Interviewer: The target is a NUDIX hydrolase from the Bacteroidota/Chlorobiota group.

Target sequence: MKGTVTVSAAVIERGKVLLVQEGKEWCRGQWSLPGGRLEENESLADAIVREMEEETGLLIRPTGITRVLRYTSQRGFHVIRFNFVAERIGGELRADGAEILAYAWHDLAQLAAGATPINARTPEIAQQIFRDLHTGQVFPLDAVFDGFERGE

Starting binder: HPMTPEEKKEFEKVKAEVLKIATAFVKDAKKIAKELSKNDISDLKSYIKQMTILTGMLKKYAKNPIDLLDVLEDFSMAAEWFLEDVVEILAKQ

Computed backbone of the complex, before any changes:
């Protein structure tokens, strides 16, 4: 069985989580946590730092990880997703105008309760992440051993 | 940014040929999987499903070269996985 590895991150400020609005035709207008596919020649942490800057202009530092997710995407791929919790350390929010149409800050407690209806991409997966974030089901980064950077 | 009428005509010709190729590949992949059905072909069936979904996305969502390439990259990945598993099944015989 083959599949894809993806990364995403929750940046939470004053109780609100940053979401982005998808611009690709097949998911246009759907909301998601910033993220994307792991590429060759990068660690999981490098991937989410890169994706966050590309999609939002923010510079981040990952600080923790929620539960790892396994699901089938809308394209039928098996996905293994690492969702991080991260702090903003710099940069300025912007949409890239192509793959990301907009960004918004949403109240995490309301998202976790299902009280804020959004047109979420993969809504059951998004709901699970919001519940984990809200209930504090977040683990240290060293719960994941990333062997990418061990070749010297 | 928007395609000229000439560019749109060329795009539609290329898209039609790509769609023919993808459709034929899925059809042949199904035949190969049937011929190998004495083996564990669950992964082959998964890749065929992925390619079938992506062929539908080519038809429905590939309205410019950027969106066409996005779908084709995933189709190519699933097609490569399919062929690799076919070779692995044959190597075990």
């Amino acid at each position: 069985m083959k599949g894809t590895v993806t990364v995403s991150a929750a940046v939470i400020e004053r109780g609100k989580v940053l979401l982005v609005q998808e611009g690709k035709e097949w998911c246009r207008g759907q909301w998601s946590l910033p993220g994307g596919r792991l590429e060759e020649n990068e660690s999981l942490a490098d991937a989410i730092v890169r994706e966050m800057e590309e999609e939002t202009g923010l510079l981040i530092r990952p600080t923790g990880i929620t539960r790892v997710l396994r699901y089938t995407s809308q394209r039928g791929f098996h996905v293994i997703r690492f969702n991080f919790v991260a702090e903003r350390i710099g940069g300025e929010l912007r949409a890239d105008g192509a793959e990301i149409l907009a960004y918004a800050w949403h109240d995490l407690a309301q998202l976790a309760a299902g009280a804020t209806p959004i047109n979420a991409r993969t809504p059951e997966i998004a709901q699970q992440i919001f519940r984990d974030l809200h209930t504090g089901q977040v683990f240290p980064l060293d719960a994941v051993f990333d062997g990418f950077e061990r070749g010297e | 940014h928007p395609m000229t009428p000439e560019e749109k005509k060329e795009f539609e010709k290329v898209k039609a040929e790509v769609l023919k190729i993808a459709t034929a590949f899925v059809k042949d992949a199904k035949k190969i999987a049937k011929e190998l059905s004495k083996n564990d072909i669950s992964d082959l069936k998964s890749y065929i499903k992925q390619m079938t979904i992506l062929t539908g996305m080519l038809k429905k969502y590939a309205k410019n070269p950027i969106d066409l390439l996005d779908v084709l990259e995933d189709f190519s990945m699933a097609a490569e996985w399919f062929l690799e598993d076919v070779v692995e099944i044959l190597a075990k015989q």

Designer: Every structure and binding outcome here is computed, and nothing is measured.

Interviewer: The first candidate is M57W, in the binder's second helix, where methionine rests against target R75. What happens?

Designer: It is predicted to be tolerated, without a gain, so the starting design remains the baseline. Tryptophan reaches target W26 and Q74 as well as R75, but more contact alone apparently isn't enough.

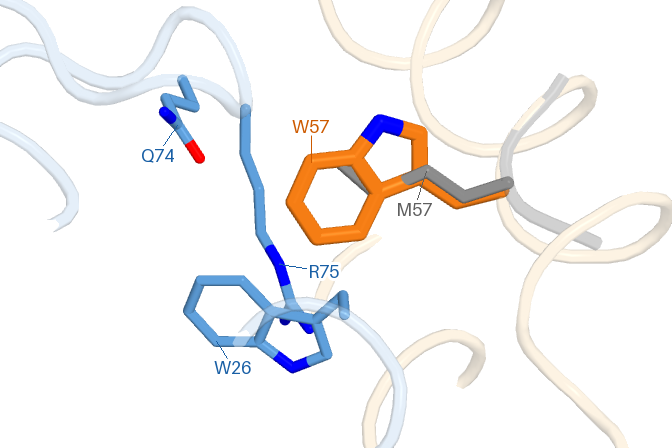
M57W near target W26, Q74 and R75, with the old side chain gray, the new one orange and target residues blue. Each close-up shows one of several predicted models, with close polar atoms joined by dashes; only those that persist from model to model count as bonds in the text.

Interviewer: What about Y61K with E84D? The tyrosine touches target E25 and W26, and the glutamate forms a salt bridge with target K2.

Designer: The modelled interface improves, and both swaps enter the baseline. Lysine keeps the W26 contact, while the shorter aspartate hardly reaches K2. A positive charge near E25 may help, but neither swap is tested alone.

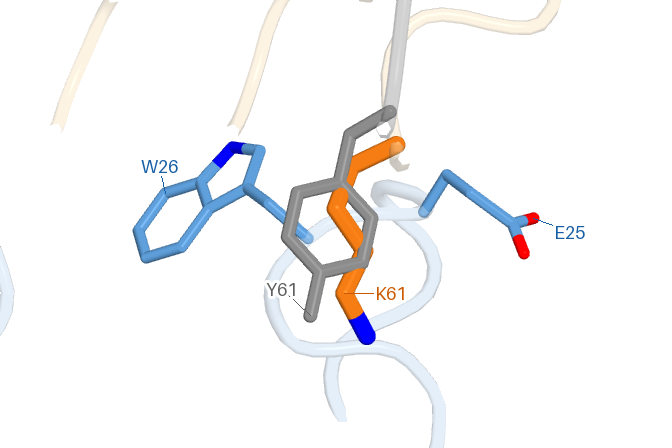
Y61K beside target E25 and W26.

Interviewer: In the third helix, M77H replaces a methionine lying against target T4 and F77.

Designer: That is predicted to be very damaging. Histidine holds no lasting contact, probably because a rigid, polar ring fits this patch less well than a flexible, nonpolar chain.

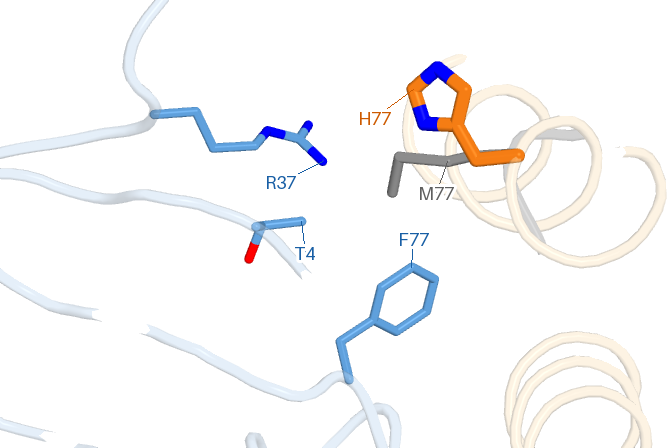
M77H with target T4, R37 and F77.

Interviewer: And D85G, where the aspartate pairs with target K2?

Designer: It is predicted to be harmless, though no better, and the baseline stands. Glycine loses the salt bridge, which therefore seems dispensable.

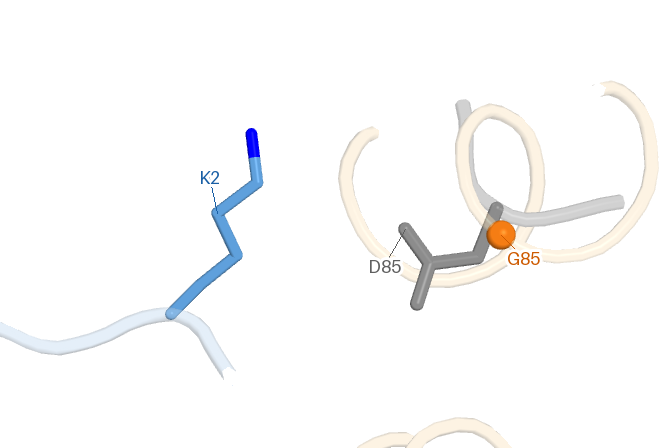
D85G near target K2.

Interviewer: Take D70W with W81E. The aspartate forms salt bridges with target K24 and R75 and a hydrogen bond with W26. The tryptophan covers target K2, G3 and F77.

Designer: The modelled interaction gets much weaker, and the binder has no reliable placement. A polar network and a broad packing surface are altered together, so either could be responsible.

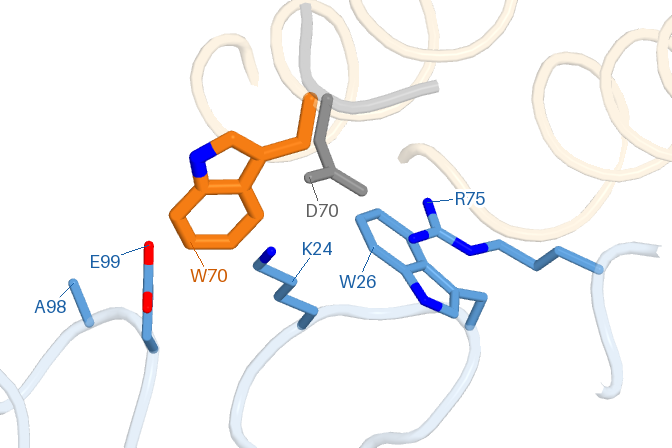
D70W among target K24, W26, R75, A98 and E99.

Interviewer: What does W81D do alone, replacing that same ring?

Designer: It is expected to hurt badly, again leaving the binding arrangement uncertain. A small, charged side chain presumably cannot cover the target's G3 and F77 as tryptophan does.

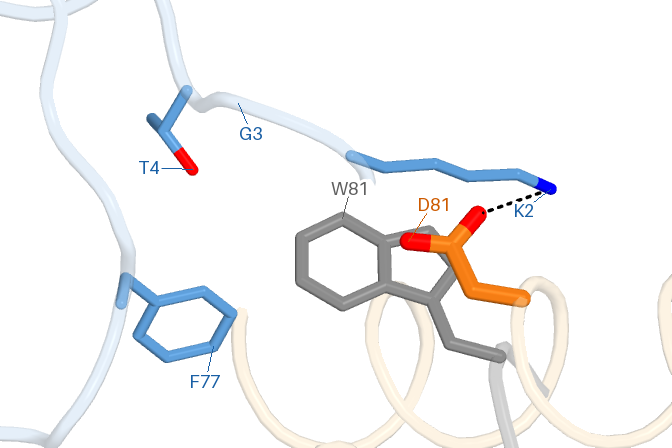
W81D facing target K2, G3, T4 and F77.

Interviewer: V71I changes a third-helix valine that only grazes target R75.

Designer: The modelled interaction is essentially unchanged, and valine stays. Isoleucine is just as peripheral, so its extra carbon seems to add little.

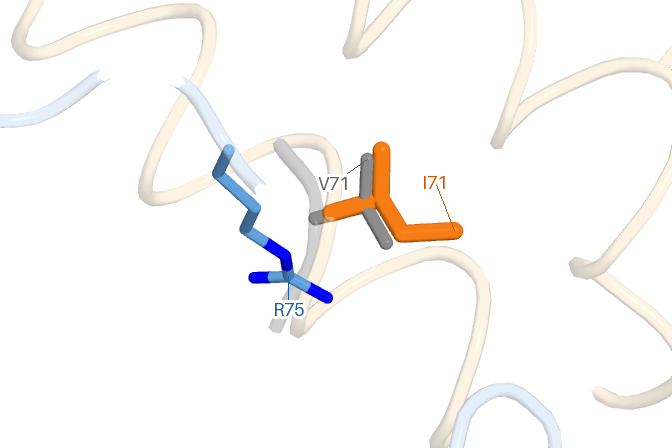
V71I near target R75.

Interviewer: How about D43L with I53V, both in the second helix? The aspartate touches target M1 and hydrogen-bonds to its backbone, while the isoleucine leans on target R75.

Designer: The modelled interface deteriorates sharply, with no dependable docking position. Leucine's side chain cannot make that hydrogen bond and valine has less reach, but their effects can't be separated.

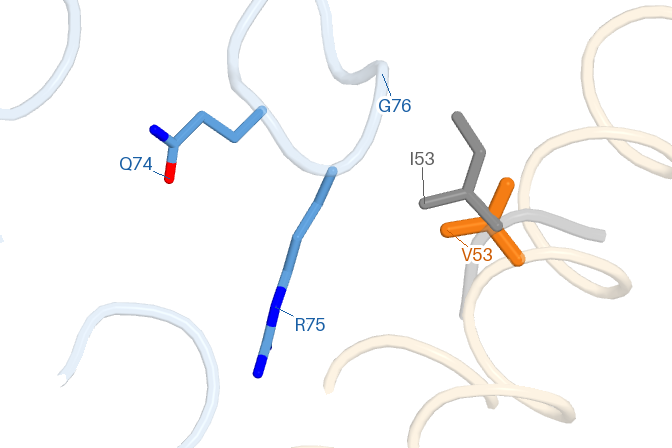
I53V beside target Q74, R75 and G76.

Interviewer: And if I53N alone replaces that isoleucine against target R75?

Designer: It is predicted to be harmful. Asparagine makes no stable contact. Arginine has a hydrocarbon stem beneath its charged tip, which likely favors a nonpolar neighbor here.

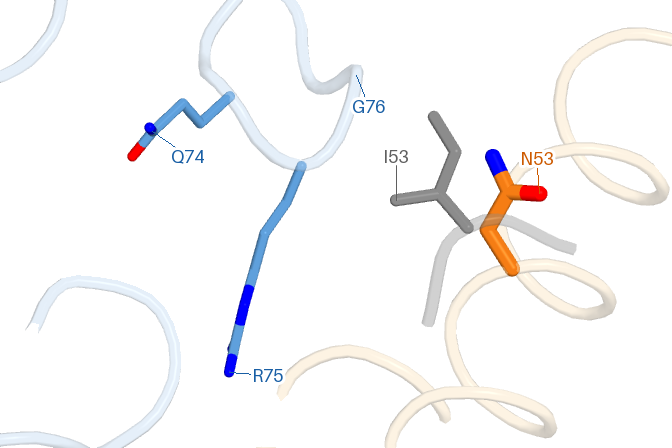
I53N with target Q74, R75 and G76.

Interviewer: E17K changes a first-helix residue with no regular target contact, and comes with W81N, at the ring over target K2, G3 and F77.

Designer: Together they are predicted to be highly damaging, and no convincing complex emerges. Given W81D, losing the ring is the likelier cause, though E17K may contribute.

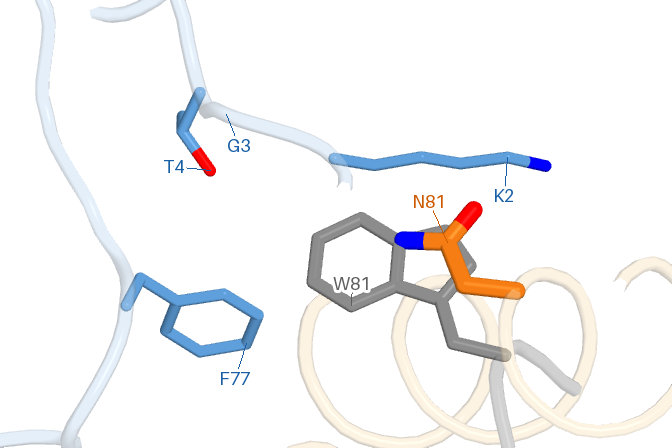
W81N opposite target K2, G3, T4 and F77.

Interviewer: Q50I swaps a second-helix glutamine that touches target G76 and F77 and hydrogen-bonds to the G76 backbone.

Designer: The modelled interaction gets stronger, so I50 joins the baseline. Isoleucine still touches both residues, although the hydrogen bond goes and binder L54 loses contact with F77. Nonpolar packing seems worth more here than that bond.

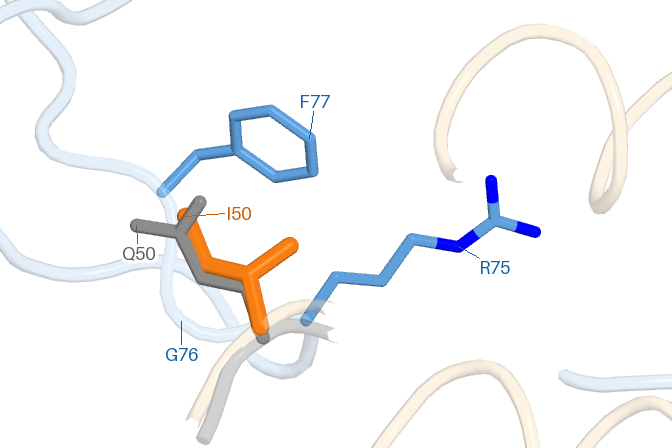
Q50I alongside target R75, G76 and F77.

Interviewer: What about M57D with V87E? The methionine rests on target R75, and the valine has no steady partner on the target.

Designer: The pair is expected to help, and both are carried forward. D57 forms a salt bridge with R75, while E87 stays out of contact. Binder K61 also gains target E25, and M77 loses target F77. The salt bridge is a plausible explanation, but it isn't isolated.

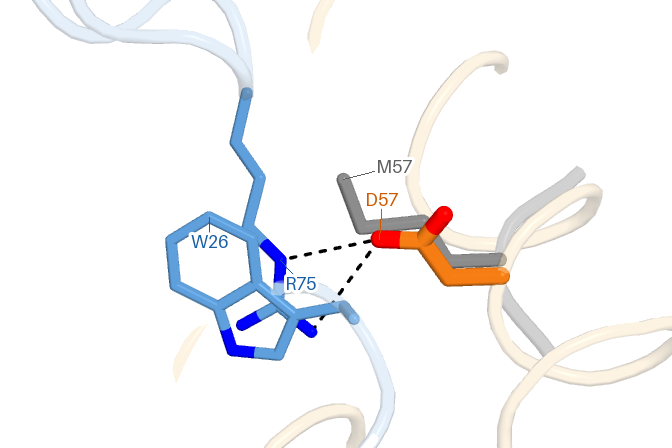
M57D beside target W26 and R75.

Interviewer: D70L puts leucine where aspartate engages target K24, W26 and R75.

Designer: The modelled interface deteriorates severely. Leucine still touches K24 but loses the salt bridges and hydrogen bond. Binder L54 and M77 regain target F77, which apparently cannot compensate for the missing polar network.

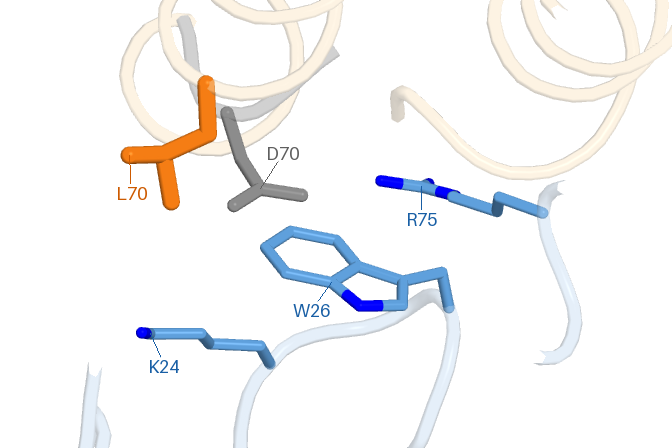
D70L among target K24, W26 and R75.

Interviewer: S76P changes a third-helix serine with no sustained target contact. What follows?

Designer: It is predicted to be advantageous and becomes part of the baseline. Proline makes no such contact either. Elsewhere, binder D57 settles against target W26 and R75, and I66 meets target K24, while K61 loses target E25 and D74 loses its bridge to R75. Proline often bends helices and may reposition this one, but the contacts don't establish the cause.

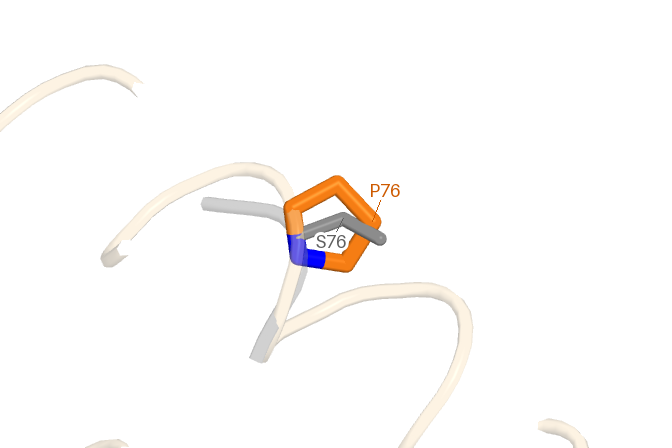
S76P, with no target residue close enough to draw.

Interviewer: Consider S46D with D67R. The serine brushes target G76. The aspartate touches target E25 and hydrogen-bonds to its backbone, despite their like charges.

Designer: This candidate is expected to hurt greatly, and its placement is uncertain. Arginine might seem a better partner for E25, but it could disrupt the backbone bond, or the new charge at 46 could be at fault.

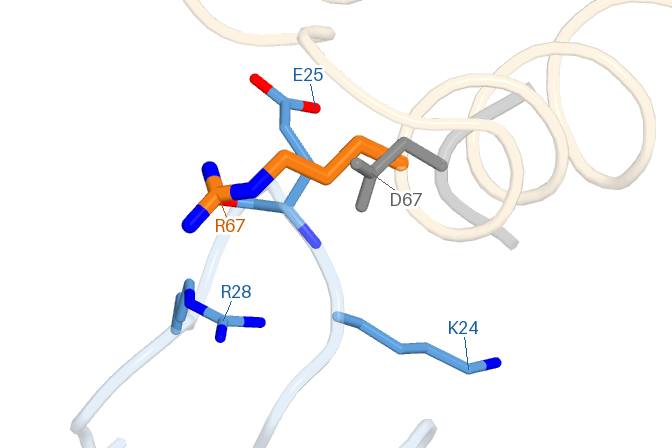
D67R near target K24, E25 and R28.

Interviewer: And D57R, where aspartate now touches target W26 and pairs with R75?

Designer: The modelled interaction becomes far weaker, with no trustworthy binding position. Since bulky tryptophan is tolerated here in the starting design, repulsion from R75 is a likelier explanation than size.

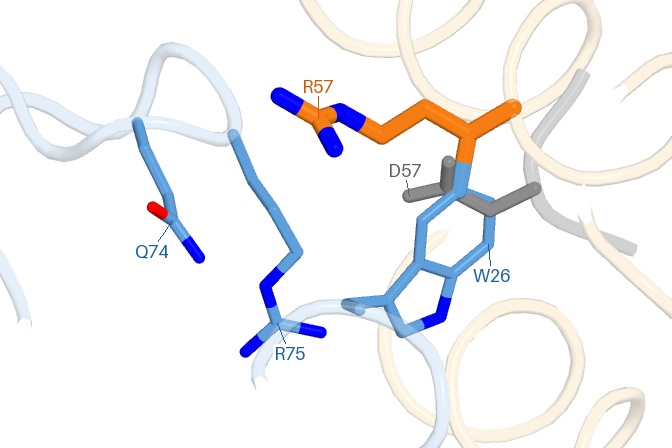
D57R with target W26, Q74 and R75.

Interviewer: Y47Q replaces a second-helix tyrosine that lies against target K2 and hydrogen-bonds to its backbone.

Designer: That is predicted to be tolerated, with no advantage, so tyrosine remains. Glutamine scarcely reaches K2, and binder D43 stops packing against target M1. These edge contacts appear to contribute little.

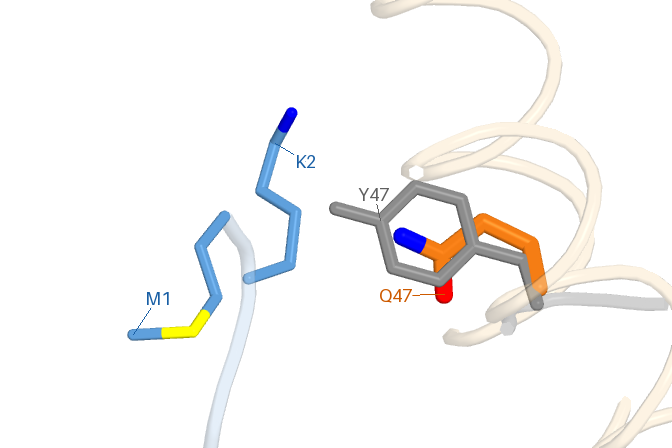
Y47Q near target M1 and K2.

Interviewer: What of D57E with D70E? Both aspartates contact target W26 and R75, and D70 also pairs with target K24.

Designer: Lengthening both is predicted to be very harmful. The glutamates keep the same contacts, and binder D74 even regains its bridge to R75, so the contacts don't explain the result. The longer chains may fit less well, but neither can be singled out.

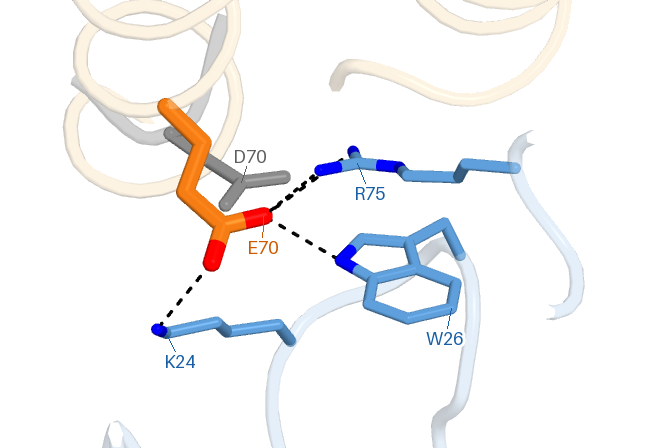
D70E beside target K24, W26 and R75.

Interviewer: Which design comes out best overall?

Designer: The one carrying Q50I, M57D, Y61K, S76P, E84D and V87E. Its interface is modelled with confidence, and it is predicted to bind far better than the start.

Final binder: HPMTPEEKKEFEKVKAEVLKIATAFVKDAKKIAKELSKNDISDLKSYIKIMTILTGDLKKKAKNPIDLLDVLEDFPMAAEWFLDDVEEILAKQ

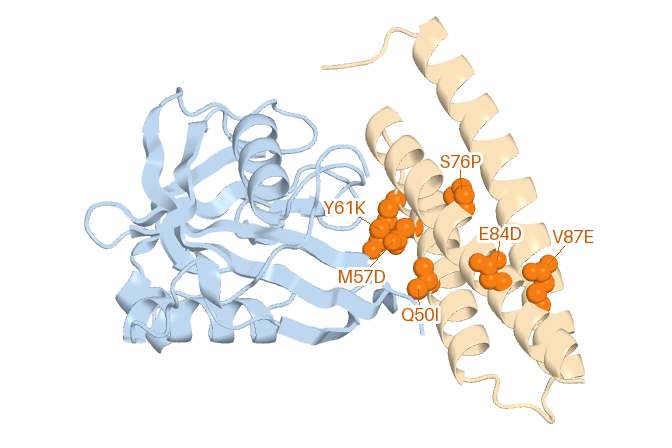
The final complex, with the target pale blue, the binder pale orange and side chains that differ from the start as orange spheres.

Interviewer: So what does this target want from a binder?

Designer: The predictions favor nonpolar packing next to a cluster of short acidic side chains, supplied by the second and third helices. The binder's large W81 ring, flexible M77 and branched I50 cover the target patch formed by G3, T4, G76 and F77, while I53 supports target R75. Aspartates at binder positions 57 and 70 meet R75 and W26, with D70 also pairing with target K24. Proline at 76 is favored, probably indirectly.

Binder positions 47, 71 and 85 look more forgiving. D43 and D67 bond to the target backbone and seem worth keeping, though each is changed only in a pair. The predictions argue against polar replacements at 53, 77 and 81, a positive charge at 57, a hydrophobic residue at 70, and lengthening the aspartates at 57 and 70 together.